Substitutions in a minibinder against a fungal COX assembly protein

A phenylalanine lay at the centre of the site on the target, a COX assembly mitochondrial protein from Eurotiomycetes, with nonpolar helical surface, a short loop and several arginines around it. The binder was a 94-residue helical minibinder. All structures and binding changes described here were computed by a model that assessed predicted interfaces, and none was measured.

Target sequence: MTTTNPRYNLRNPLPLSAAQEAEVKQLYYKRVRAYCAPEIKAFAECAVNRTVTATWVCRAQRLAMNSCMIEHAKPEEEDRAREEWFASHEERRRAKLEEQERVEKRREEVIRMMREDEQRKSEAKAKAAGKSS

Starting design: NDEKRRQLRFLLELLKDDEPSPEEYQGYVILAVIIVIDDDDDDDDDDDGIEKKLEKALIFLRELLKHASDYSDDVRRIIRRHIRTVRRELRRRR

Predicted complex (target, then binder):
């Protein structure tokens, strides 16, 4: 297999897959929620047992949440989420490989521990047989 | 208008996400209801205007519940609770 190193060519590749677009959307939602978290929480607390009355009883909280979301739930913020997705893509790949390596190391450790346990059992058997005489 | 439609669509997508807390889902559902019942001509606070808003809210909440497979148990519970509240208020006004 030929190793190609087209890092600069892979930064703007073919259109993202449906799964990758979903990841970008999740980052976008997370960014907006994080920025507007205080406003969302304040409105939710005010509105918890209301329906239509929340329209005016929670008006200040509603307007604050509404203004925050209008400012940040824009295509520009989704573009920033897309940029974040690309910047973190290599890091996520590396972390996944490191996790696979940790799993393999743990598997090897379990095998070694099973071999040591078998050896201890064999030694205990020999010791018991020698002393019962 | 286009801004209200975009905001409503955004809120409905947030309801499908599994990271929000129950309080956040509550805020999303109620704000979505307010957007749906808000009308440019409707500054009417009398019993007829409020009853129409309650009917719109009930229709919207039932539509959300028809898509229940898209939502978590927390979201479905919140929607059902608000349906009960709206129905109780409608009964009072008849």
């Amino acid at each position: 297999m030929t190793t190609t190193n087209p890092r600069y060519n892979l930064r703007n590749p073919l259109p993202l897959s449906a799964a990758q677009e979903a990841e970008v959307k999740q980052l976008y939602y997370k960014r907006v929620r994080a920025y507007c978290a205080p406003e969302i929480k304040a409105f939710a607390e005010c509105a918890v047992n209301r329906t239509v009355t929340a329209t005016w009883v929670c008006r200040a909280q509603r307007l604050a949440m509404n203004s925050c979301m209008i400012e940040h739930a824009k295509p520009e913020e989704e573009d920033r989420a897309r940029e974040e997705w690309f910047a973190s893509h290599e890091e996520r790949r590396r972390a996944k490989l490191e996790e696979q390596e940790r799993v393999e190391k743990r598997r090897e450790e379990v095998i070694r521990m099973m071999r040591e346990d078998e050896q201890r059992k064999s030694e205990a058997k020999a010791k018991a047989a020698g002393k019962s005489s | 208008n286009d801004e209200k439609r975009r905001q409503l669509r955004f809120l409905l997508e947030l309801l499908k996400d599994d990271e929000p807390s129950p309080e956040e889902y509550q805020g999303y559902v109620i704000l979505a209801v307010i957007i749906v019942i808000d009308d440019d001509d409707d500054d009417d606070d009398d019993d007829d205007g409020i009853e129409k808003k309650l009917e719109k809210a009930l229709i919207f909440l039932r539509e959300l519940l028809k898509h229940a497979s898209d939502y978590s148990d927390d979201v479905r519970r919140i929607i059902r609770r608000h349906i009960r509240t709206v129905r109780r208020e409608l009964r009072r006004r008849r």

In the starting design, binder helix 1 lay against target Y29 and M69, and the following loop met target R33. Helix 2 crossed the central phenylalanine, target F43, while helices 3 and 4 reached target V52 and T51. Each mutant was made from, and compared with, the working design, meaning the best one up to that point. All substitutions were in the binder.

The mutant combining F10I, P20F and I34L ranked far worse for predicted binding. Binder F10, in helix 1, had rested against target Y28, Y29, V32, M69 and A73, loop residue P20 against target R33, and I34, in helix 2, against target F43, A54 and R62. Isoleucine may have covered less of the broad patch beneath the ring, but the model could not place this mutant reliably, and no single substitution could be blamed.

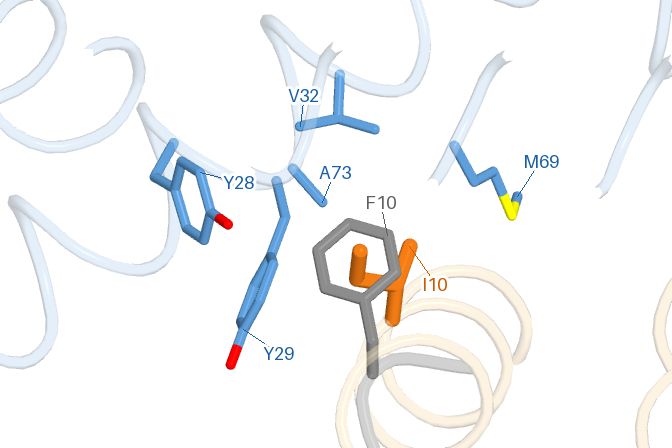
Binder F10I beside target Y28, Y29, V32, M69 and A73, with the old side chain in gray, the new one in orange and target residues in blue. Dashes in these pictures mark polar contacts in a single prediction; only those that persist from model to model count as bonds in the text.

Together, E13L, Q26E and R81E were predicted to diminish binding sharply. Binder E13 in helix 1 had contacted target Y29, and R81 in helix 4 had only grazed target V48. Binder Q26 in helix 2 had lain against V48 and hydrogen-bonded to its backbone. Glutamate lacks the amide hydrogens of glutamine and might not have kept that bond, although no dependable complex emerged to test the idea.

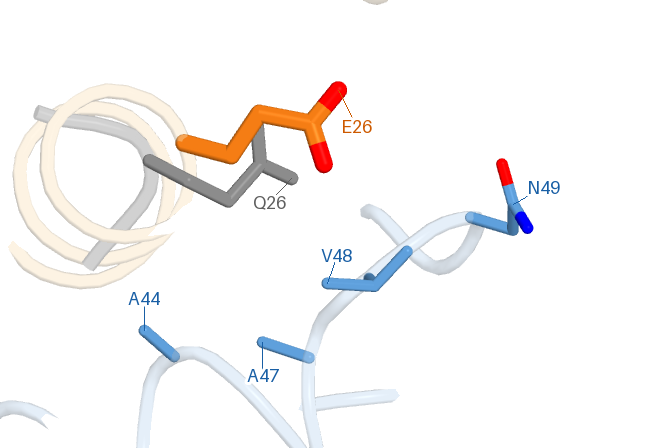
Binder Q26E beside target A44, A47, V48 and N49.

With Y28H, I30R and R81F, the binder was much less likely to bind, by the model. In helix 2, binder Y28 had covered target I40 and M65, and binder I30 had covered target F43 and A47. Both nonpolar contacts received more polar side chains, a plausible cost, while position 81 lost its charge. The mutant's position on the target was uncertain.

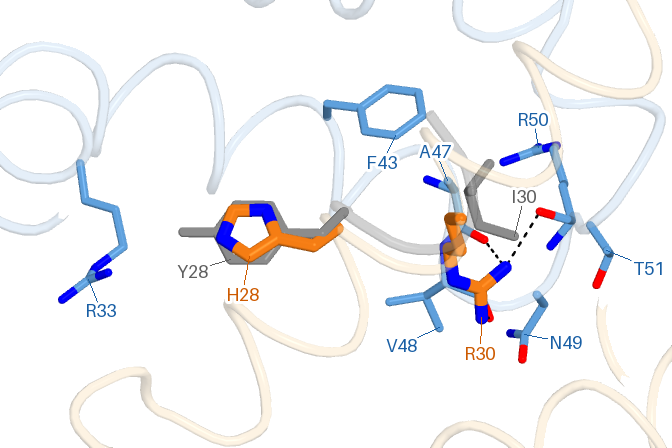
Binder I30R and Y28H, with target R33, F43, A47, V48 and T51 among the residues drawn.

The combination of F10V, Q26W and G27M was expected to hurt binding badly, and it gave no trustworthy arrangement of the two chains. Valine offered far less surface than binder F10, and tryptophan replaced the glutamine that bonded to the target loop. Binder G27, in helix 2, had lightly touched target F43, A44 and M65, so there may have been little room for methionine.

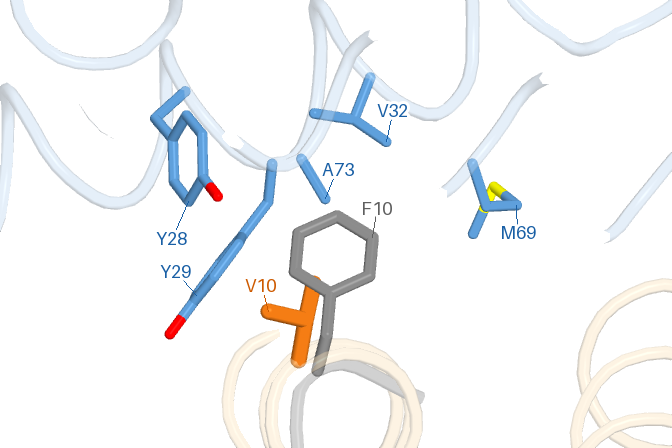
Binder F10V beside target Y28, Y29, V32, M69 and A73.

Predicted binding was also greatly reduced by R6I, G27L and I34V. Isoleucine could not reproduce the hydrogen bond from binder R6, in helix 1, to the backbone of target A73. Leucine again put bulk at position 27, and valine shortened the side chain facing target F43. Without a credible complex, these remained possible causes only.

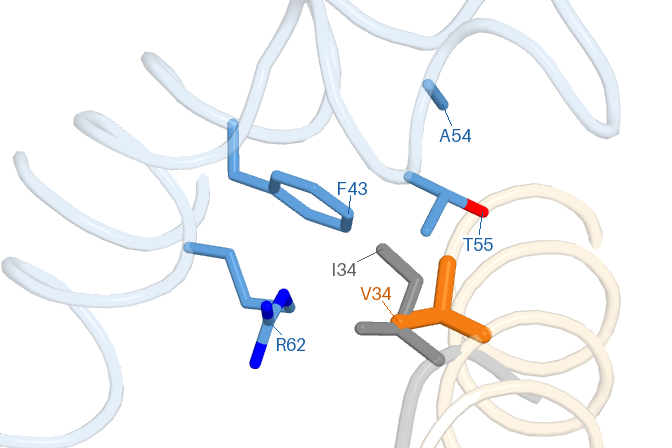
Binder I34V beside target F43, A54, T55 and R62.

The single substitution Q26R ranked worse for predicted binding. Whereas the binder's glutamine had both packed against target V48 and bonded to its backbone, arginine only brushed that residue. The shorter, neutral side chain appeared to fit the edge of this loop better.

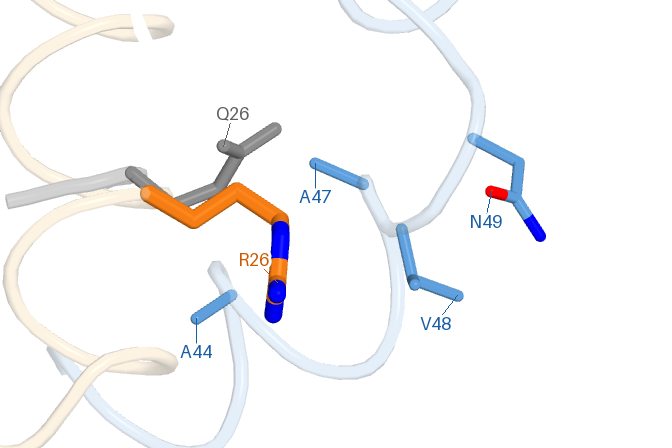
Binder Q26R beside target A44, A47, V48 and N49.

Q7W, in helix 1, was predicted to diminish binding. Binder Q7 had formed a hydrogen bond with target N66. Tryptophan instead lay on target M69 and I70, and binder L11 lost its own contact with M69. The new nonpolar contact apparently did not repay the lost bond and the disturbed packing next to it.

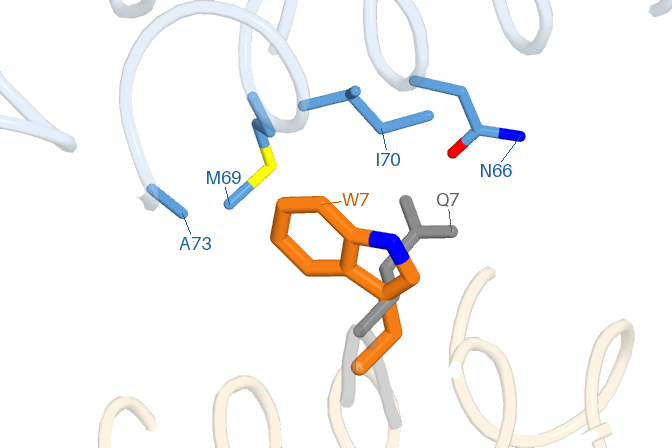
Binder Q7W beside target N66, M69, I70 and A73.

D38E, in helix 2, was predicted to boost binding. The aspartate had made no persistent contact with the target, whereas glutamate packed against target T55 and formed a salt bridge with target R62. Since the charge was the same, the extra methylene probably supplied the reach needed to meet the arginine. D38E was carried into the working design.

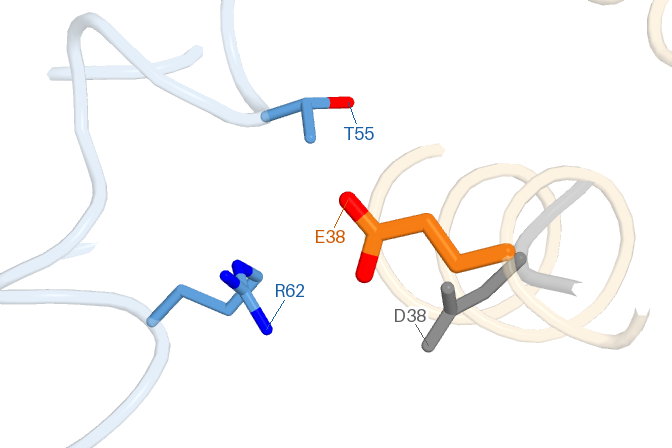
Binder D38E beside target T55 and R62.

On this new background, Q26R was again expected to hurt. Here glutamine and arginine both packed against target V48, neither bonded to its backbone, and binder H82 gained a contact with target T51. The contacts did not explain the decline, which also meant that the lost hydrogen bond could not be a general explanation for arginine's poor showing.

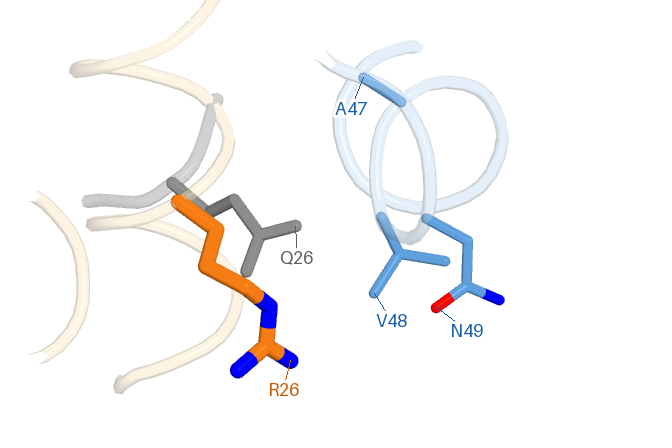
Binder Q26R beside target A47, V48 and N49.

I34L alone left the binder less likely to bind, by the model. Leucine touched the same target residues as isoleucine, namely F43, A54, T55 and R62. Elsewhere, binder D17 gained a salt bridge to target R33 as binder E24 lost one, and binder E23 no longer sat near the like charge of target E45. These mixed changes offered no clear cause.

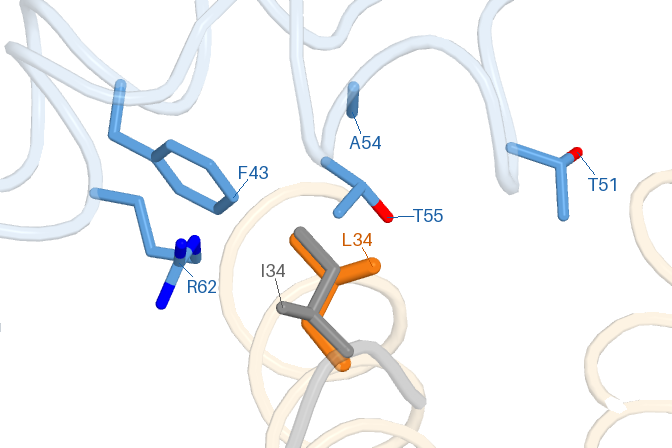
Binder I34L beside target F43, T51, A54, T55 and R62.

When Q7W was repeated alongside the retained D38E, predicted binding was strongly reduced. The hydrogen bond to target N66 again disappeared, and tryptophan contacted only target M69. Binder L11 lost M69, binder E24 lost its salt bridge to target R33, and binder I37 lost target V52. Such scattered losses suggested that the bulky ring had shifted the binder as a whole.

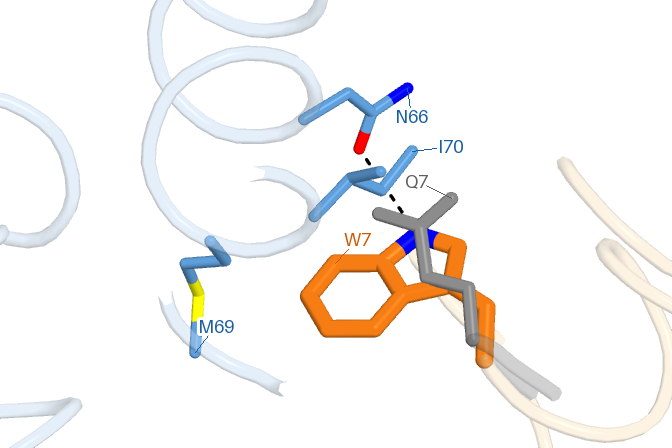
Binder Q7W beside target N66, M69 and I70.

A mutant carrying E19D, L31A and K53E ranked far worse for predicted binding and could not be positioned with confidence. Aspartate shortened binder E19, the loop residue paired with target R33. Alanine removed most of binder L31, which had lain in helix 2 against target F43, R62 and M65. Binder K53, in helix 3, had scarcely met target V52. Lost reach at 19 or 31 could have mattered, but the effects were not separable.

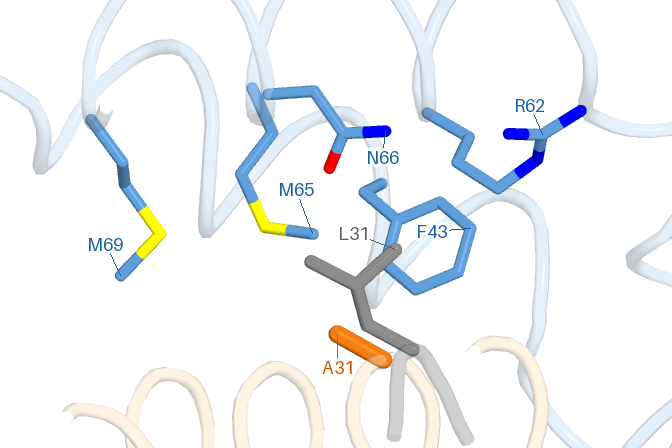
Binder L31A beside target F43, R62, M65, N66 and M69.

L14E, E23M and V33I were together expected to hurt binding severely. Binder L14, in helix 1, had packed against target Y29 and R33, and a carboxylate may have been poorly tolerated in that spot. In helix 2, binder E23 had contacted target A44 near target E45, and binder V33 had made glancing contact with target T51. No reliable complex was obtained.

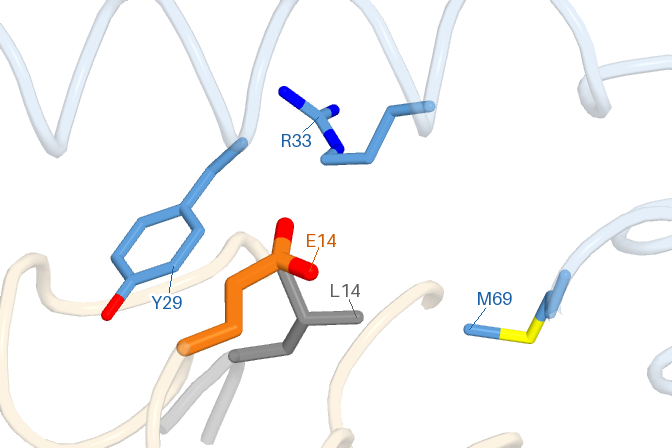
Binder L14E, with the mutant laid onto the earlier design's pose, beside target Y29, R33 and M69.

The set R6F, E13R and E23Q made binding much less likely, by the model. Binder R6 had no consistent target partner in the working design, and E13R reversed the charge next to target Y29. E23Q removed a possible repulsion from target E45, but any benefit was hidden in a mutant whose binding mode remained unresolved.

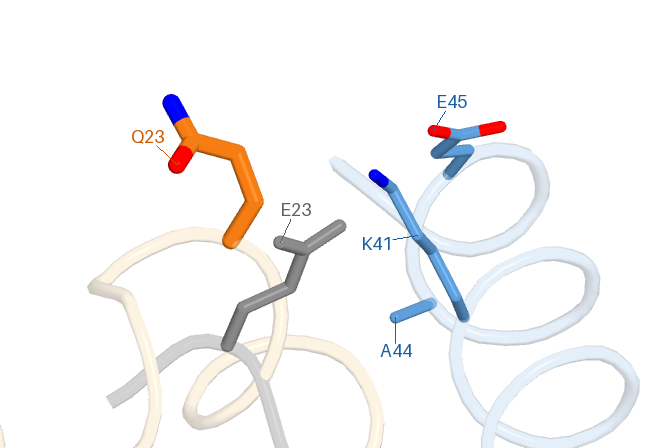
Binder E23Q beside target K41, A44 and E45.

Predicted binding was improved by L31E, I34L and T85I. Binder E31 kept the leucine's packing against target F43, R62 and M65, and added a salt bridge to R62 and a hydrogen bond to target N66. Binder L34 retained target A54 and R62 but not F43 or T55. In helix 4, binder T85 had hardly reached target T51, whereas isoleucine packed against both T51 and target N49. Binder R81 gained hydrogen bonds to N49 and the target V48 backbone, while binder Y28 lost target M65 and binder E38 lost T55. Because I34L alone had been unfavorable, the gain probably involved one or both of the other substitutions, though neither was isolated. All three were carried forward.

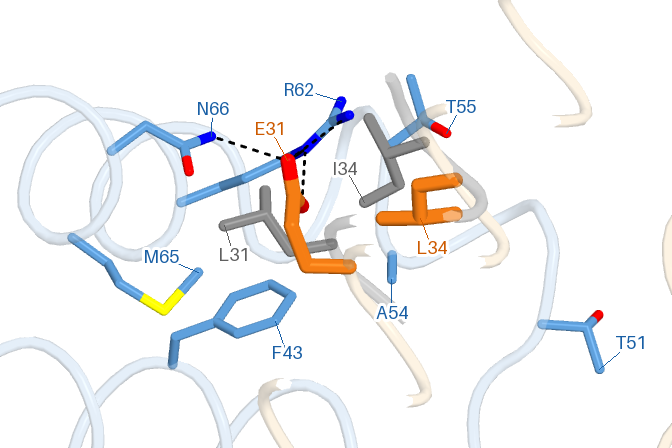
Binder I34L and L31E beside target F43, T51, A54, T55, R62, M65 and N66.

E19R was predicted to diminish binding. The binder's glutamate had formed a salt bridge with target R33, and arginine only skimmed R33 and target Q26. The binder's own Q26 regained its bond to the target V48 backbone, but this apparently did not offset replacing an attractive charge pair with like charges.

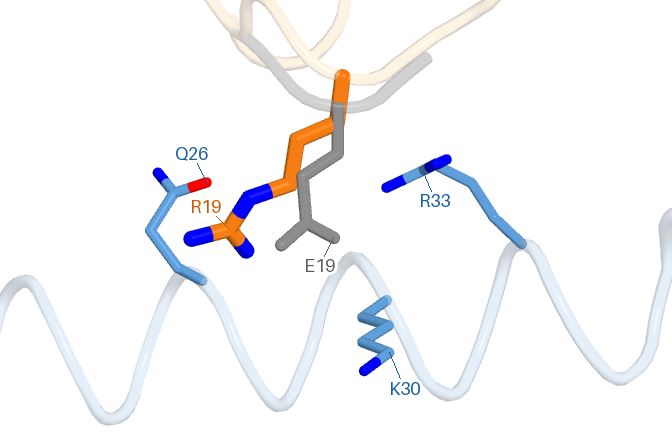
Binder E19R beside target Q26, K30 and R33.

I30V was expected to help binding. Valine kept the contacts with target F43 and A47 and gave up the one with target V48. Nearby, binder Q26 gained a hydrogen bond to the A47 backbone, binder V33 packed against target T51, and binder L34 reached target V52. The smaller side chain may have let helix 2 settle closer to the target loop. I30V was retained.

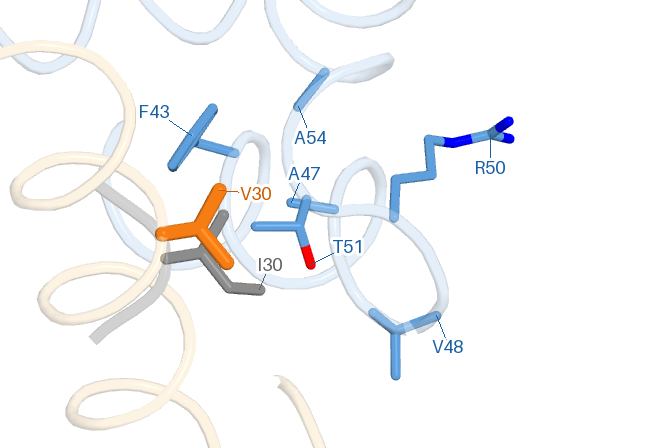
Binder I30V beside target F43, A47, V48, R50, T51 and A54.

This mutant was the best design overall. It carried I30V, L31E, I34L, D38E and T85I, ranked far better than the starting design for predicted binding, and had a confidently modelled interface.

Final design: NDEKRRQLRFLLELLKDDEPSPEEYQGYVVEAVLIVIEDDDDDDDDDDGIEKKLEKALIFLRELLKHASDYSDDVRRIIRRHIRIVRRELRRRR

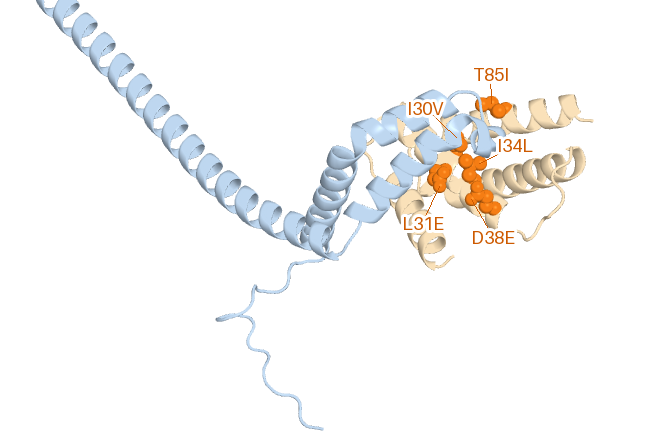
The whole final complex, with the target in pale blue, the binder in pale orange and side chains that differ from the start as orange spheres.

Overall, the predictions favored binder acids long enough to reach the target's arginines: E38 and E31 at target R62, and E19 and E24 at target R33. Single substitutions supported positions 38 and 19 directly. They also favored glutamine at binder positions 7 and 26, facing target N66 and the target loop around V48, and a compact valine at 30 over target F43 and A47. In the best model, nonpolar packing came from binder F10 and L14 around target Y29, binder Y28 on target I40, and binder L34 and I37 on target V52, while binder R81, H82 and I85 held the target loop. The individual worth of these residues was less certain, and leucine at 34 was favored only in combination. The predictions argued against tryptophan at binder position 7 and arginine at 19 or 26. More tentatively, since these changes came only in combined mutants, they argued against shrinking binder F10 or L31, adding bulk at G27, and placing charge at 14 or 30.